# An antibody Fv against a bacterial DUF2249 domain-containing protein

The starting design was an antibody Fv that sat across helices, strands and loops of its target, a bacterial DUF2249 domain-containing protein.

Target sequence: MSVPEQGPAARERLLDVNDLEPPEPMERALDALEQLPPGHYLRMLLHREPYLLYPLLDEDGFRFETRPGRRALFEILIWRVGDEDAERAVLASP

Starting design: VH: QVQLQQWGAGLLKPSETLSLTCAVYGGSIDGHVWSWIRQPPGKGLEWIGEIDQNGYTFYNPSLKSRVTMSVDTSKNQFSLKVSSVTAADTAVYFCARLRSIIDLSDVWGKGTTVTVSS VL: QSVLTQPPSASGTPGQRVSISCSGSSSNIGGLWVWWYQQLPGTAPKLLIFDNNKRPSGVPDRFSGSKSGTSASLAISGLRSEDEADYYCAAVDSNTFILVFGTGTKVTVL

The predicted pose of the binder on its target:
Amino acid sequence: MSVPEQGPAARERLLDVNDLEPPEPMERALDALEQLPPGHYLRMLLHREPYLLYPLLDEDGFRFETRPGRRALFEILIWRVGDEDAERAVLASP
Amino acid sequence: QVQLQQWGAGLLKPSETLSLTCAVYGGSIDGHVWSWIRQPPGKGLEWIGEIDQNGYTFYNPSLKSRVTMSVDTSKNQFSLKVSSVTAADTAVYFCARLRSIIDLSDVWGKGTTVTVSS
Amino acid sequence: QSVLTQPPSASGTPGQRVSISCSGSSSNIGGLWVWWYQQLPGTAPKLLIFDNNKRPSGVPDRFSGSKSGTSASLAISGLRSEDEADYYCAAVDSNTFILVFGTGTKVTVL
Repeated sequence: MSVPEQGPAARERLLDVNDLEPPEPMERALDALEQLPPGHYLRMLLHREPYLLYPLLDEDGFRFETRPGRRALFEILIWRVGDEDAERAVLASP
Repeated sequence: QVQLQQWGAGLLKPSETLSLTCAVYGGSIDGHVWSWIRQPPGKGLEWIGEIDQNGYTFYNPSLKSRVTMSVDTSKNQFSLKVSSVTAADTAVYFCARLRSIIDLSDVWGKGTTVTVSS
Repeated sequence: QSVLTQPPSASGTPGQRVSISCSGSSSNIGGLWVWWYQQLPGTAPKLLIFDNNKRPSGVPDRFSGSKSGTSASLAISGLRSEDEADYYCAAVDSNTFILVFGTGTKVTVL
């Protein structure tokens, strides 16, 4: 019998688009966000800051935080406005 | 503070290859995005492309077929080449680290004037 | 490829307010954030405004930016002689994904 995972990784959906060029990273991100389960956040890995994505996220009811990353130059954490479980997981994640 | 020093040949004949180098002082080339921007005489600015320490590049599509950027992390330098130059490539060329989420201020080189003769 | 159109010049006397327009399209200014650069004579450009209306550290608050529809505006209040420079708007283009600069405006202080 296992105990449920409690760390932020259990609520993370990883989207690795670090090797892709525009517009594909943005297209993949929008697709992933449509399928983002309640209580989860998307972590997006890429080598260019996705300036085009930011206004779309604001309009579509998402919050985001872009961080310098270890696996890619940019890592963007994205979650739905009002999703407190996702937000707590984001704040607790590296 | 990070400073950029740039150099390269300033006078070229048509069909030659433009080659410029930018050295980074007061910081590491790793962990940042580095850009080249040019400005023809009396005209506006044109973004040429960018590169990171892993060699990921993105170029202005209007120039992509003729542009190559490279990075030399051991020398803390990055470079621009533009092949098959014409008079339209005459400009002041700047290297820069543009503002981003990871770099909250911009840093520019002083510029290198490149003239393509007829 | 896309063009951000600015008036070629603008002028004012010390203390006046000068505004510079930047006309674009839905593929750049209309959907994306705008930056402004100042280029003093003989120097490299310097970032003045980012993300439509934000100032980097060290930029005086007499510089302000705004955006409406497919146009953006830079305002310089309390104009000073040191503000005499070329000013460029910039935005990322959604068709090419590159940074595009405006045609530039020379500000003259009379």

All structures and binding outcomes here were predicted by computer, and none was measured. Residues are numbered sequentially along each chain, without an antibody numbering scheme.

In CDR-H2, heavy E50 formed a salt bridge with target R48, while heavy Y56 and F58 lay against target loops. Heavy V33, I101 and I102 gathered around target F74. Light L32, S94 and F97 surrounded target L52, and light W35 met target Y51. Each variant was compared with the working design, the best one up to that point.

## The heavy chain at the target's loops

Heavy Y56H replaced a CDR-H2 tyrosine that rested against target D19 and H47. Predicted binding was essentially unchanged, and tyrosine stayed. The histidine kept the contact with H47 and hydrogen-bonded to D19, so the smaller polar ring probably did much the same job.

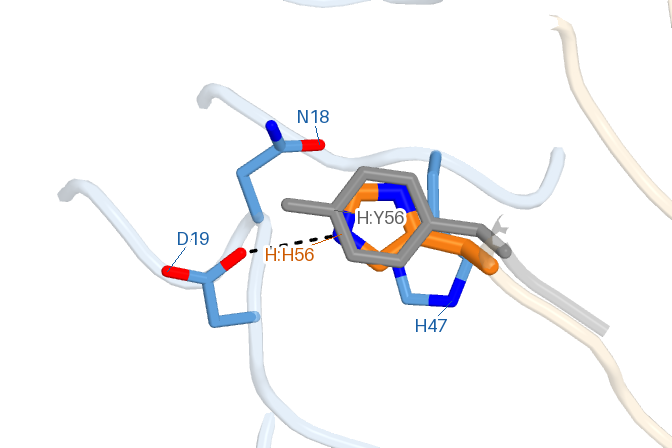
Heavy Y56H beside target N18, D19 and H47, with the old side chain in gray, the new one in orange and target residues in blue. Each close-up shows one of several predicted models, with close polar atoms joined by dashes; the discussion ignores those that don't recur across predictions.

Heavy E50L put leucine in place of the glutamate paired with target R48. This was predicted to weaken binding and was dropped. The variant could not be placed reliably on the target. Leucine cannot form a salt bridge, so the likely cost was leaving the arginine without its countercharge.

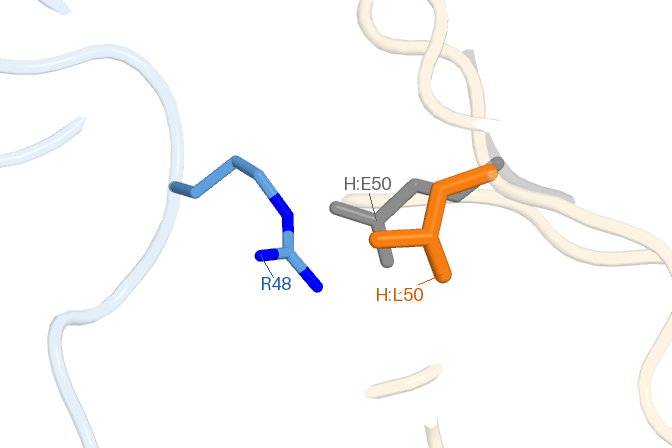
Heavy E50L, overlaid on the working design's pose, with target R48.

In CDR-H1, heavy G31R added a long, charged side chain where glycine had only grazed target L73. It made little difference to predicted binding and was not kept. The arginine hydrogen-bonded to the backbone of target G69, a gain perhaps offset by the cost of immobilizing a flexible side chain.

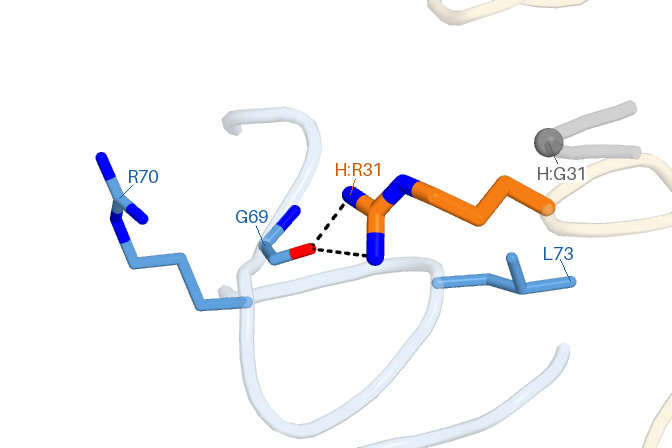
Heavy G31R with target G69, R70 and L73.

## Glancing contacts on both chains

Light G31V replaced a CDR-L1 glycine that just reached target P55. Predicted binding held steady, and glycine remained. Valine made the same marginal contact, suggesting that its extra bulk had little to engage.

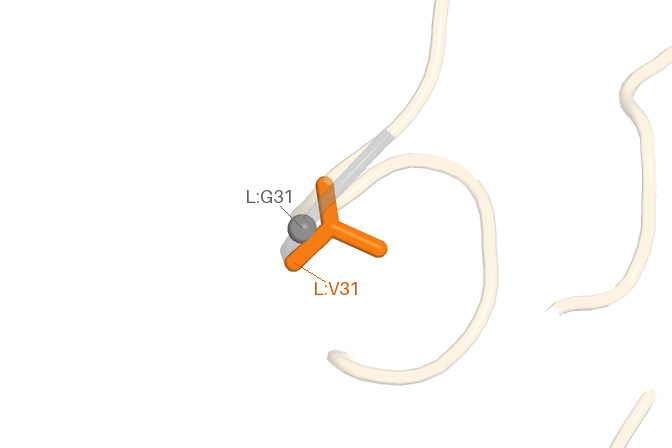
Light G31V, with no target residue near enough to show.

Heavy D52P changed a CDR-H2 aspartate in faint contact with target H47 and L73. Predicted binding was weaker, so aspartate stayed. No dependable bound structure emerged to explain this. Proline restricts the backbone and lacks an amide hydrogen, so it may have distorted the loop.

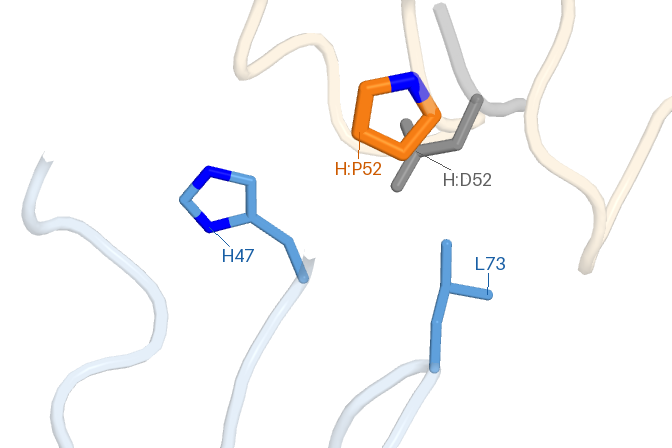
Heavy D52P with target H47 and L73.

In CDR-H3, heavy R99L replaced an arginine that brushed target Y51. The replacement was predicted to diminish binding and was set aside. The variant's position on the target was uncertain, and so slight an original contact hardly explains the loss. The arginine may have helped to shape its own loop.

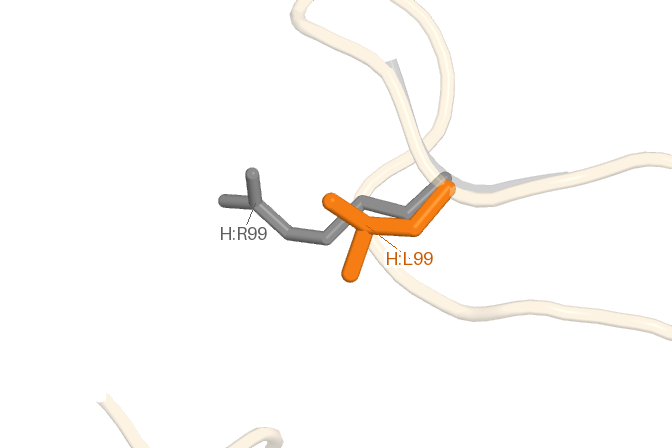
Heavy R99L, with no target residue within drawing range.

## Packing at CDR-H2, CDR-L1 and CDR-H3

Heavy Y56F removed the hydroxyl from the tyrosine lying against target D19 and H47. Predicted binding was about the same, and the working design kept tyrosine. Phenylalanine preserved both contacts, while light L32 gained one with target P55. Together with the histidine variant, this suggested that the hydroxyl was dispensable.

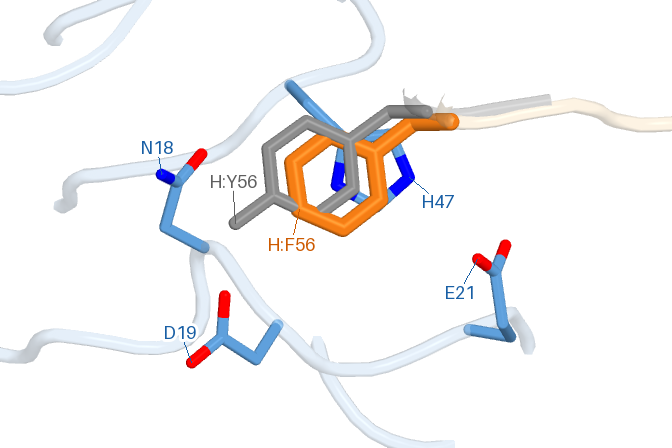
Heavy Y56F among target N18, D19, E21 and H47.

Light L32F placed an aromatic ring in CDR-L1, where leucine had leaned on target L52. It was predicted to strengthen binding, and the variant became the working design. The phenylalanine reached target L52, P55 and L56, and light F97 picked up target M26. Broader hydrophobic contact along the helix plausibly helped in this pose.

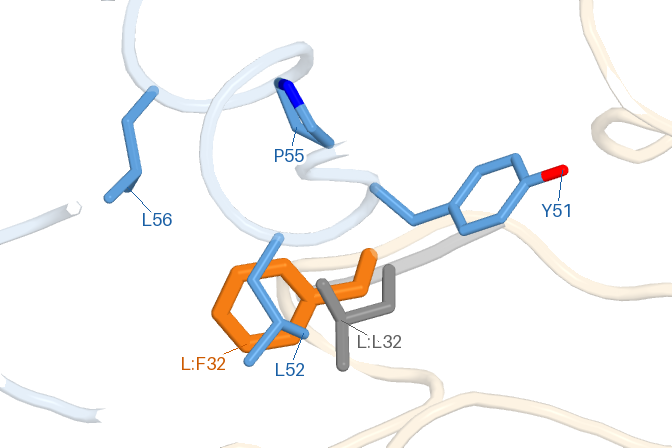
Light L32F with target Y51, L52, P55 and L56.

Heavy I101R replaced a CDR-H3 isoleucine that touched target E49, T66 and F74 and made a backbone hydrogen bond to E49. Predicted binding was much stronger, and the replacement was carried forward. Arginine retained that bond and the contacts with E49 and T66, but left F74 for target Y54 and F64.

Its length probably let it lie along those aromatic rings. Its charge may also have suited nearby E49, although no salt bridge was modelled. The light chain's contacts shifted too: light V92 gained target Y51, and light F32 lost target P55 and L56. Heavy Y56 no longer pressed against target D19.

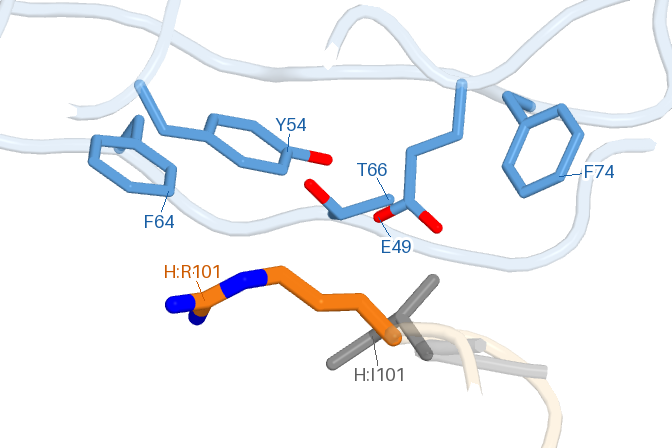
Heavy I101R with target E49, Y54, F64, T66 and F74.

## The light chain along the target's helices

Light F32A trimmed the phenylalanine, by then resting only on target L52, to a methyl group. This was predicted to boost binding, and alanine joined heavy R101 in the working design. Alanine merely skimmed target L52 and P55, so direct contacts do not explain the gain. The ring that helped earlier may have become an obstacle once heavy R101 altered the fit.

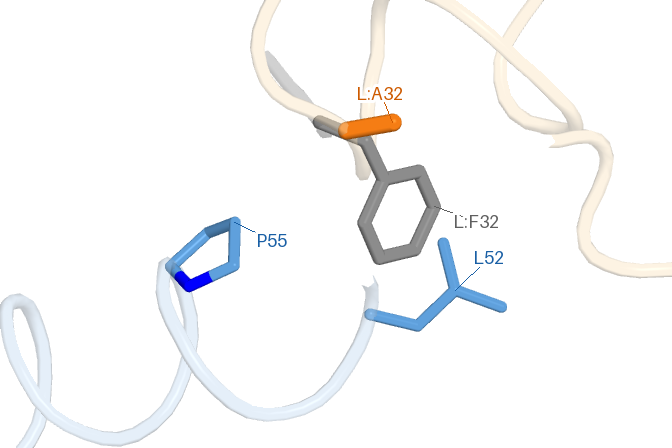
Light F32A beside target L52 and P55.

Light F97W enlarged a CDR-L3 ring that lay against target P22, P23 and L52, at a position with a backbone hydrogen bond to target R48. Predicted binding scarcely moved, and phenylalanine was retained. Tryptophan kept these interactions and added target M26. Packing was lost, however, between heavy E50 and target R48, heavy I102 and target R67, and light W33 and target F64. The gains and losses may have cancelled.

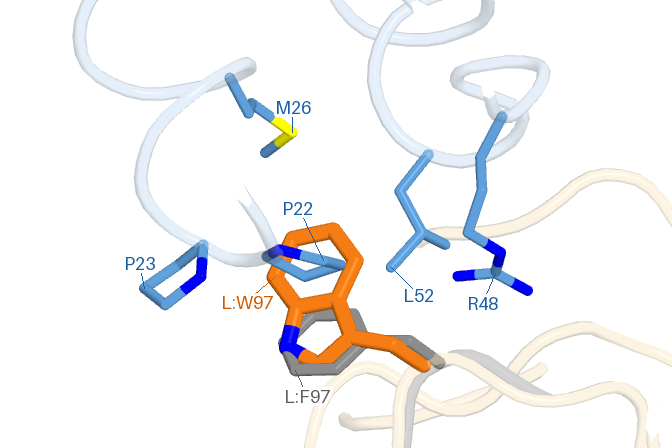
Light F97W with target P22, P23, M26, R48 and L52.

Light G31A added a methyl group to a glycine on the fringe of target L52 and P55. With no appreciable change in predicted binding, it was not adopted. Alanine's contacts were equally faint, although light S94 settled against target L52. As with valine, the side chain seemed too peripheral to matter.

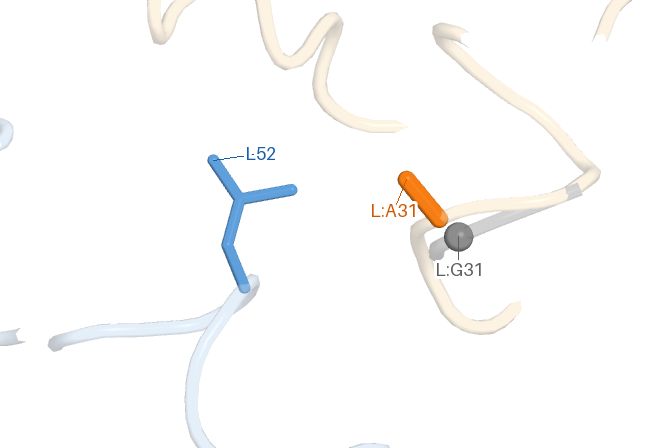
Light G31A near target L52.

In CDR-L3, light S94V replaced a serine that only grazed target L52 in the working design. Predicted binding was similar, so serine stayed. Valine made fuller contact with L52, while light W33 lost target F64, possibly an even trade of hydrophobic contacts.

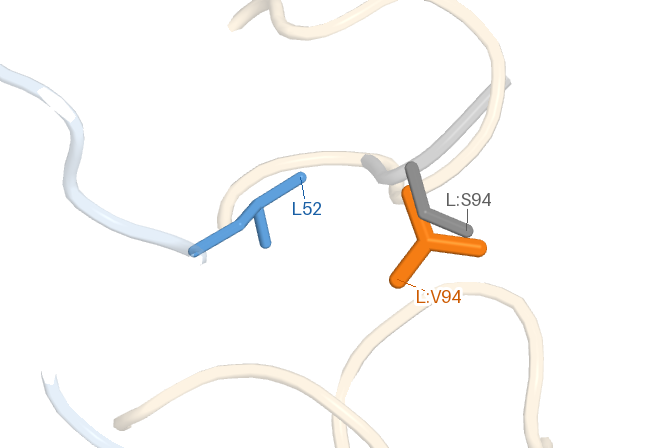
Light S94V next to target L52.

Light W33P replaced a CDR-L1 tryptophan that spread across target Y54, P55, D58 and F64. The variant had weaker predicted binding and was discarded. Proline met only target Y51. Elsewhere, heavy V33 gained target L73 and light S94 gained target L52, while heavy E50 lost its packing against target R48. The new contacts apparently could not substitute for the broad indole surface, and proline may also have bent the loop.

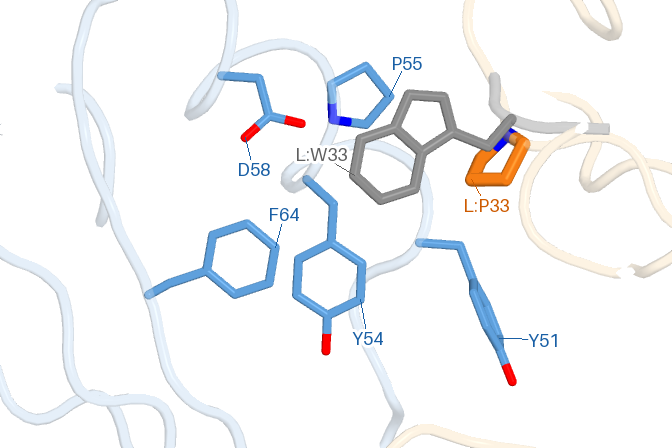
Light W33P with target Y51, Y54, P55, D58 and F64.

Light A32V introduced a branched side chain where alanine skimmed target L52 and P55. Predicted binding stayed level, and alanine was kept. Valine touched the same residues just as lightly, and light W33 lost contact with target D58. Either small side chain seemed to fit here.

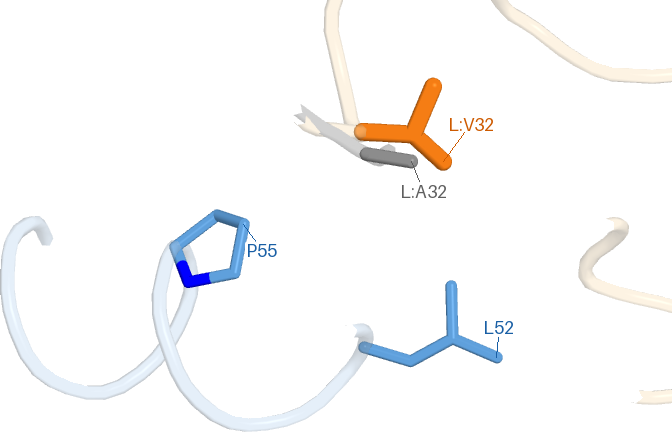
Light A32V beside target L52 and P55.

## The interface as a whole

The best design carried heavy I101R and light L32A, the latter reached by way of phenylalanine. Its predicted binding was much stronger than that of the starting design, and its interface was modelled with confidence.

Final design: VH: QVQLQQWGAGLLKPSETLSLTCAVYGGSIDGHVWSWIRQPPGKGLEWIGEIDQNGYTFYNPSLKSRVTMSVDTSKNQFSLKVSSVTAADTAVYFCARLRSRIDLSDVWGKGTTVTVSS VL: QSVLTQPPSASGTPGQRVSISCSGSSSNIGGAWVWWYQQLPGTAPKLLIFDNNKRPSGVPDRFSGSKSGTSASLAISGLRSEDEADYYCAAVDSNTFILVFGTGTKVTVL

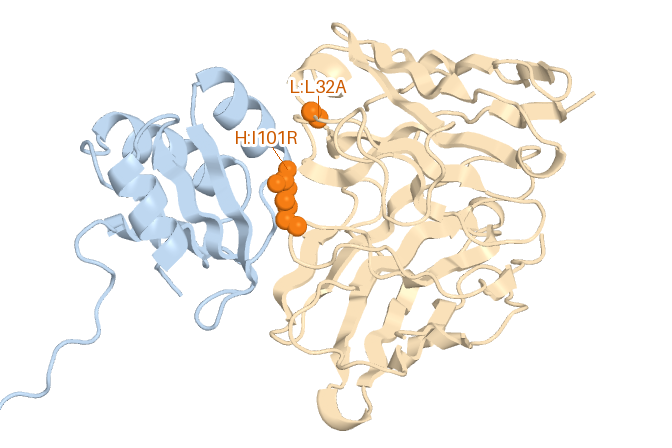
The final complex, with the target in pale blue, the binder in pale orange and the side chains changed from the start as orange spheres.

The predictions favored arginine over isoleucine at heavy 101, where the longer side chain spanned target E49, Y54, F64 and T66. They also favored an acidic residue at heavy 50 opposite target R48, and a broad aromatic at light 33 over target Y54, P55, D58 and F64. Heavy V33 and I102 supplied hydrophobic cover for target F74, though neither was varied.

Every ring tried served about equally at heavy 56, beside target H47, and at light 97, against target P22, P23 and L52. At light 32 the preference appeared to depend on context: phenylalanine beat leucine before heavy R101 was present, but afterwards alanine beat phenylalanine, and valine matched alanine. Extra bulk at heavy 31, light 31 or light 94 brought no clear predicted benefit.

The predictions disfavored leucine in place of heavy E50 or R99, the latter of which made a backbone hydrogen bond to target Y51 in the final model. They also disfavored proline at heavy 52 or light 33. Heavy D52 and R99 had little contact with the target when they were varied, so sparse contact alone was a poor guide to what could be replaced.